# Antibody variants against a fungal BolA-like protein

The target was a fungal BolA-like protein: MFRTALRPPGRRWLSVAMDSYEQKIFDKLQAQFEPTKLEVKDVSGGCGSMFAILVESNKFKGIPMIKQHRLVNEVLKDDIAQWHGIQLRTKAA

The starting antibody Fv, numbered sequentially along each chain, was: VH: QVQLVQSGAEVKKPGASVKVSCKASGYTHTFSFIHWVRQAPGQGLEWMGRIFENFDVTKYAPRLQDRVTMTRDTSTSTVYMELSSLRSEDTAVYYCARDDFSLGGPLVYWGQGTTVTVSS VL: DVVMTQSPLSLPVTLGQPASISCKSSQSLLGYDGKNALNWFQQRPGQSPRRLIYEASNRDSGVPDRFSGSGSGTDFTLKISRVEAEDVGVYYCMQSYSLLLTFGQGTRLEIK

All structures and effects on binding described here were computed predictions, not measurements.

## The loops around target H84

The first variant swapped heavy F to V at position 33, heavy D to N at position 99 and light S to A at position 96, and was predicted to impair binding. All three original residues had grazed target H84. The new complex could not be modelled reliably, leaving the cause open.

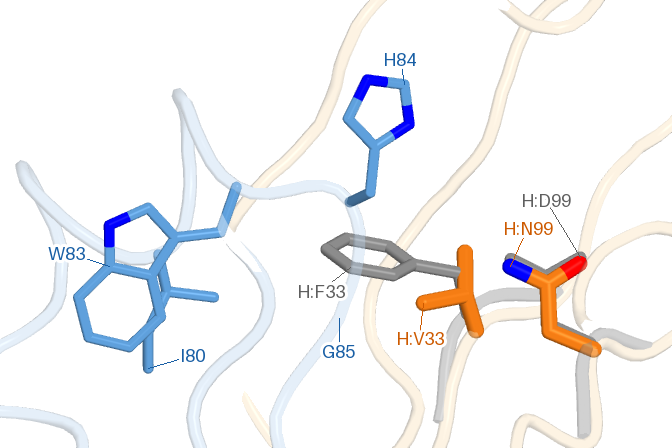
Heavy F33 to V and D99 to N, overlaid on the parent pose (old side chains gray, new orange), beside target I80, W83, H84 and G85 (blue). Here and below, any dashes link polar atoms that lie close in one sampled model; the text follows the consensus of the predictions, so the two can differ.

Swapping heavy V to E at position 57 and light L to F at position 99 was predicted to impair binding severely. The valine had rested against target K77 and A81, the leucine against target Q82 and H84. No dependable pose emerged; added charge or bulk may have disturbed this packing.

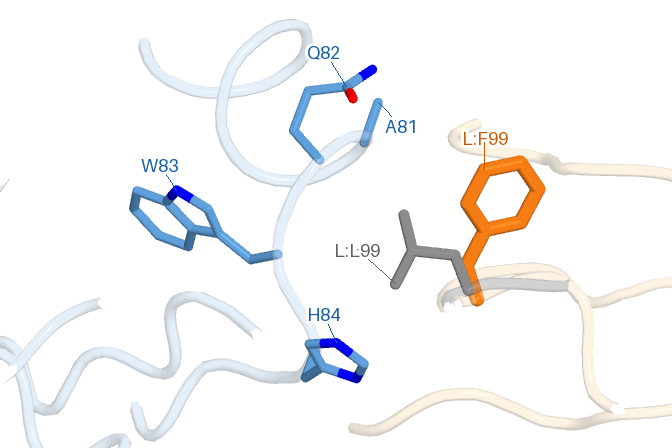
Light L99 to F, overlaid on the parent pose near target Q82 and H84.

## CDR-H1, CDR-L1 and heavy position 50

Together, heavy F to D at position 31 and light Y to H at position 32 were predicted to improve binding. The phenylalanine had packed against target I66 and H69, whereas aspartate hydrogen-bonded to target H69 and N73, plausibly suiting these polar neighbours better. Histidine gave up tyrosine's packing on target R11 and L14. This variant became the parent sequence.

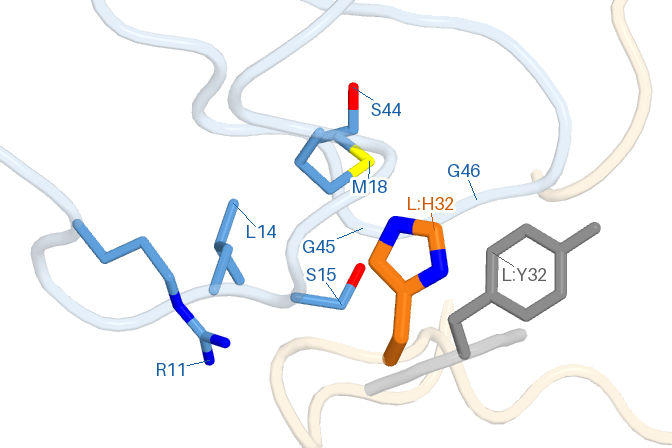
Light Y32 to H, with target R11, L14, S44 and G46.

The next variant combined heavy R to V at position 50, light H to L at position 32 and light D to H at position 33. It was predicted to impair binding greatly. Valine cannot replace arginine's hydrogen bonds to the backbone of target A81 and W83, a possible cause, though the variant could not be placed with confidence.

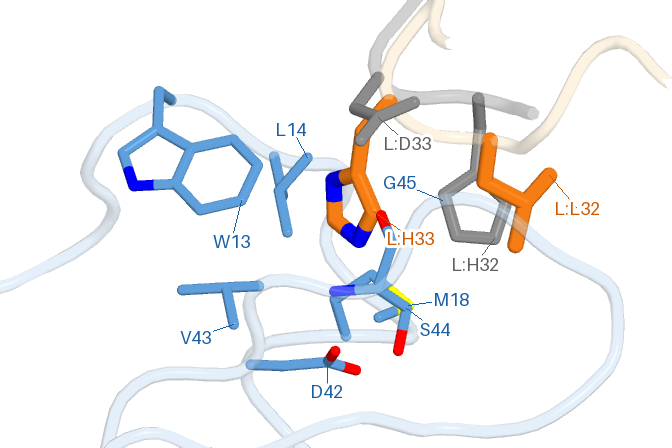
Light D33 to H and H32 to L, overlaid on the parent pose near target V43, S44 and G45.

Pairing heavy H to F at position 29 with light H to R at position 32 was predicted to improve binding, and both swaps were carried forward. Heavy position 29 lost its packing on target M65 and H69, while heavy T28 met target I66. The arginine only skimmed target D42 and S44 to G46, so the contacts offered no clear explanation.

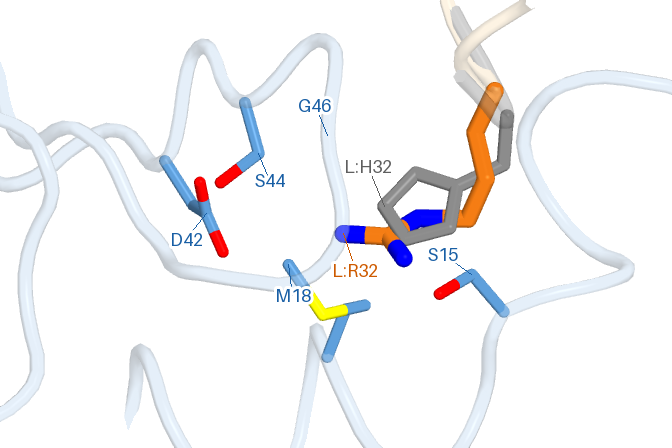
Light H32 to R beside target D42, S44 and G46.

A variant with heavy F to V at position 29, heavy R to K at position 50 and light R to G at position 32 was predicted to impair binding. Lysine kept the charge but lost the hydrogen bonds to target A81 and W83. Arginine's forked tip may be needed there, although the other swaps could have contributed.

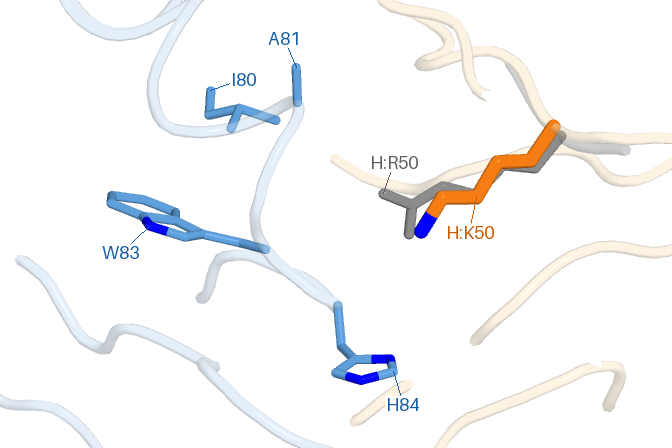
Heavy R50 to K near target A81, W83 and H84.

On its own, heavy F to S at position 33 was predicted to impair binding sharply. The ring had leaned on target I80, while serine merely brushed target H84. The antibody shifted, and heavy D31 lost its hold on target H69, suggesting that the ring helped seat the loop.

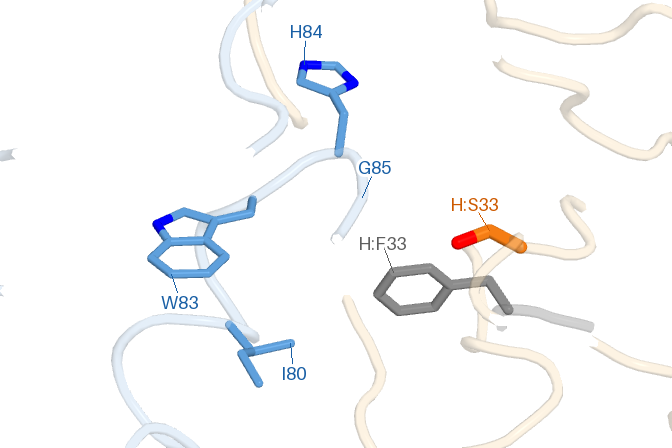
Heavy F33 to S, with target I80, W83, H84 and G85.

## The CDR3 loops and their neighbours

Changing heavy R to S at position 50 and light S to R at position 96 was predicted to impair binding greatly. No trustworthy pose resulted. Serine was probably too short to reach the backbone of target A81 and W83, and the new arginine may have crowded target H84.

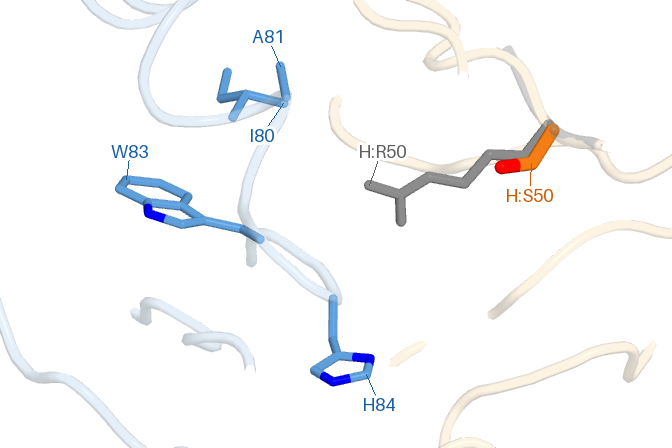
Heavy R50 to S, overlaid on the parent pose near target A81 and W83.

With heavy D to T at position 99 and light Y to S at position 97, predicted binding was essentially unchanged, and the parent sequence stayed. Threonine lost only a glancing contact with target H84. Serine dropped tyrosine's packing on target G46 and C47 but kept the hydrogen bond from its own backbone to target H84, so the ring appeared dispensable.

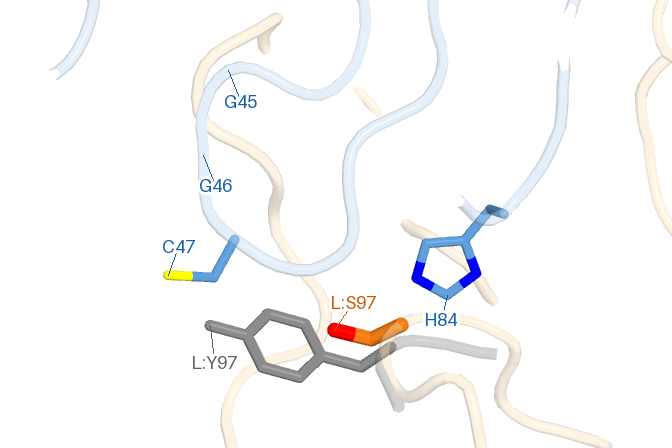
Light Y97 to S beside target G46, C47 and H84.

## The heavy chain along the target's helices

Heavy F to Y at position 52, combined with heavy S to L at position 102, was predicted to impair binding. Tyrosine retained the packing on target N73, I80 and I86 and added a hydrogen bond to N73. Heavy D31 lost its own bond to that asparagine, perhaps through competition. Heavy position 102 made no lasting contact either way.

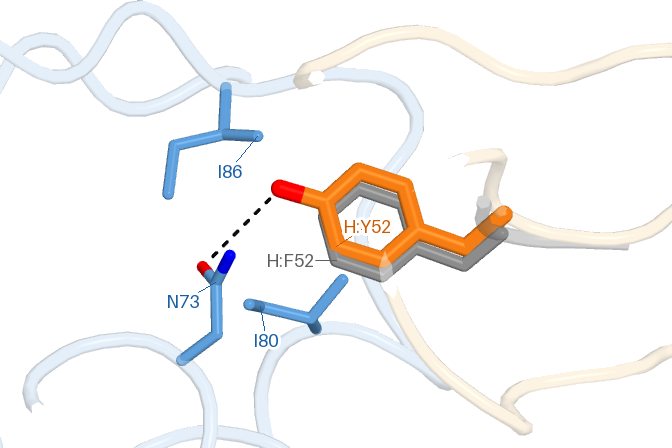
Heavy F52 to Y among target N73, I80 and I86.

Another variant swapped heavy V to I at position 57, light G to L at position 31 and light L to I at position 99. It was predicted to improve binding and became the parent sequence. Heavy I57 reached beyond target A81 to K77 and I80, plausibly filling space better. Light L31 grazed target G45, and light I99 still covered target Q82 and H84. Heavy N54 gained hydrogen bonds to target R70 and N73, as did light S96 to target H84. No single swap could be credited.

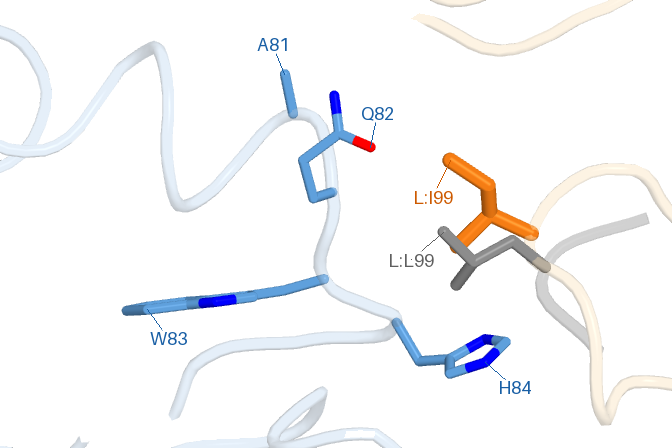
Light L99 to I beside target Q82 and H84.

Swapping heavy I to V at position 57 and light S to T at position 96 was predicted to impair binding severely. Valine lost contact with target I80, while threonine preserved the backbone hydrogen bond to target H84. Heavy N54 also lost a bond to target R70, but these modest changes did not fully explain so large an effect.

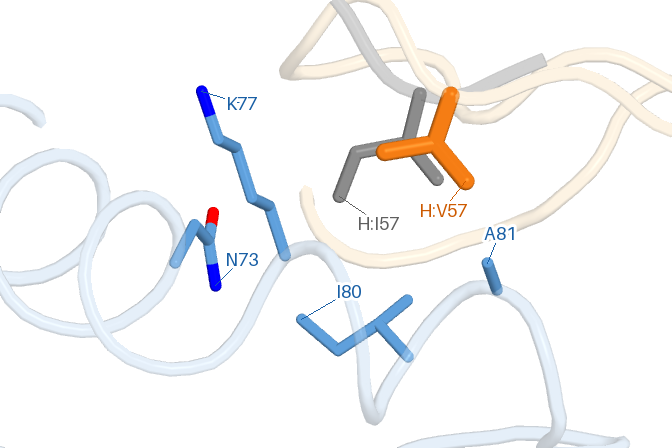
Heavy I57 to V, with target K77, I80 and A81.

Heavy N to F at position 54 plus heavy I to V at position 57 was predicted to impair binding greatly. Asparagine had hydrogen-bonded to target R70 and N73, which a phenyl ring cannot do. The resulting pose was uncertain, and the two swaps' effects could not be separated.

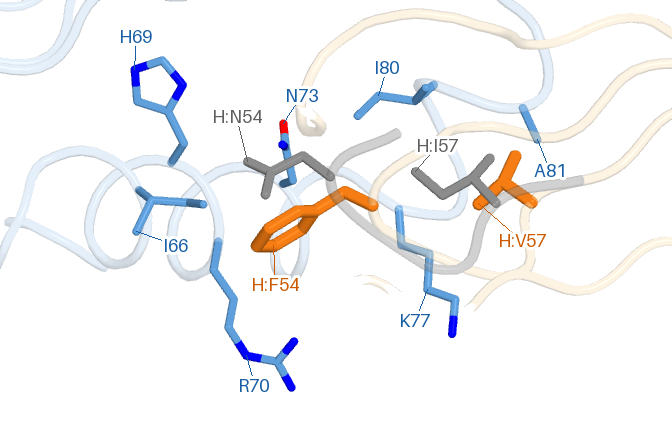
Heavy N54 to F and I57 to V near target R70, N73, K77 and I80.

A lone swap, heavy D to F at position 31, was predicted to impair binding drastically. It removed the carboxylate that bonded to target H69 and N73, and no reliable complex was obtained. This isolated aspartate's value in the parent sequence, probably as a hydrogen-bond acceptor.

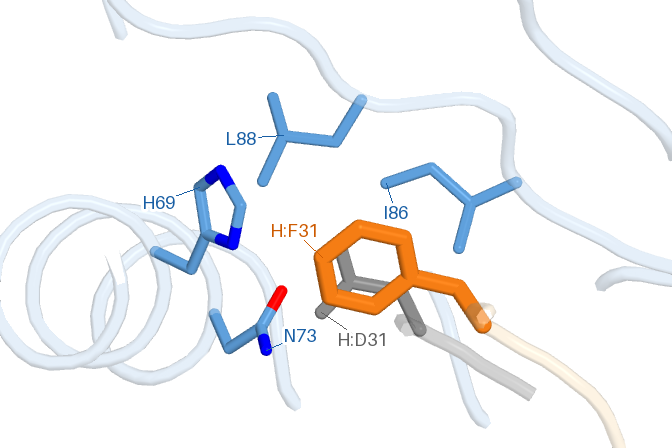
Heavy D31 to F beside target H69, N73 and L88.

Heavy F to I at position 55 was predicted to improve binding and was kept. Isoleucine maintained the packing on target N73, E74 and K77 and also reached R70, so its compact branch may have fitted the helix better. The heavy D56 backbone bonded to target K77 and heavy F33 settled against target H84, although heavy N54 lost some hydrogen bonding to target R70.

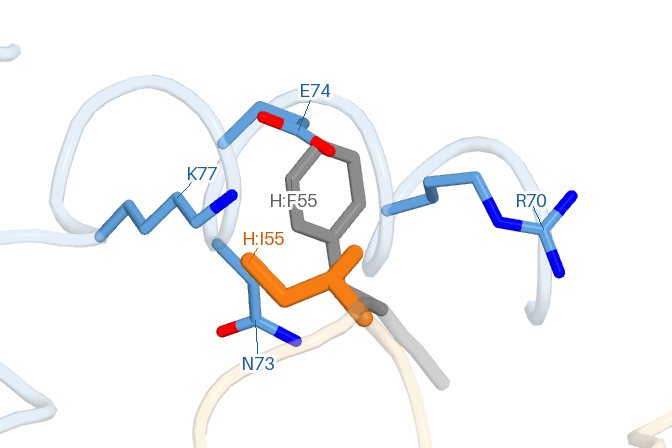
Heavy F55 to I along target R70, N73, E74 and K77.

## The whole interface

That variant was the best overall, predicted to bind far better than the start: VH: QVQLVQSGAEVKKPGASVKVSCKASGYTFTDSFIHWVRQAPGQGLEWMGRIFENIDITKYAPRLQDRVTMTRDTSTSTVYMELSSLRSEDTAVYYCARDDFSLGGPLVYWGQGTTVTVSS VL: DVVMTQSPLSLPVTLGQPASISCKSSQSLLLRDGKNALNWFQQRPGQSPRRLIYEASNRDSGVPDRFSGSGSGTDFTLKISRVEAEDVGVYYCMQSYSILLTFGQGTRLEIK

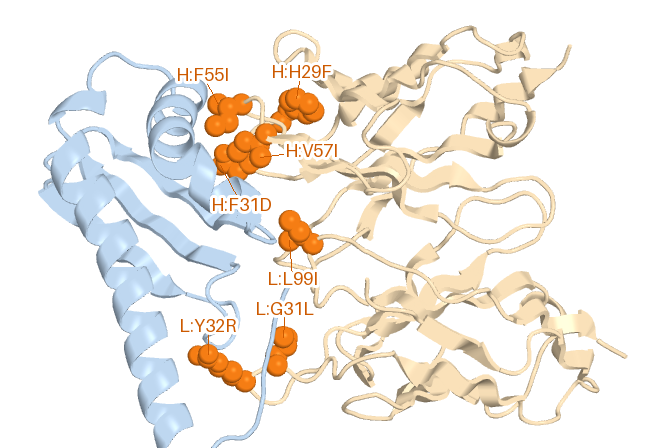
The final complex, with the target pale blue, the antibody pale orange and side chains that differ from the start as orange spheres.

Along the target's helices, the predictions favored small hydrogen-bonding side chains: heavy D31 for target H69 and N73, and heavy N54 for target R70 and N73. Beside these they favored hydrophobic packing, with aromatic heavy F33 and F52 on target I80 and branched heavy I55 and I57 around target K77. Heavy R50 supplied a long hydrogen-bond donor for the backbone of target A81 and W83, while small light S96 and aliphatic light I99 met target H84.

The predictions argued most directly against phenylalanine at heavy position 31 and serine at heavy position 33. Combined swaps also cautioned, less conclusively, against replacing heavy R50 or N54, adding a hydroxyl to heavy F52, shortening or charging heavy position 57, and enlarging light position 96 or 99.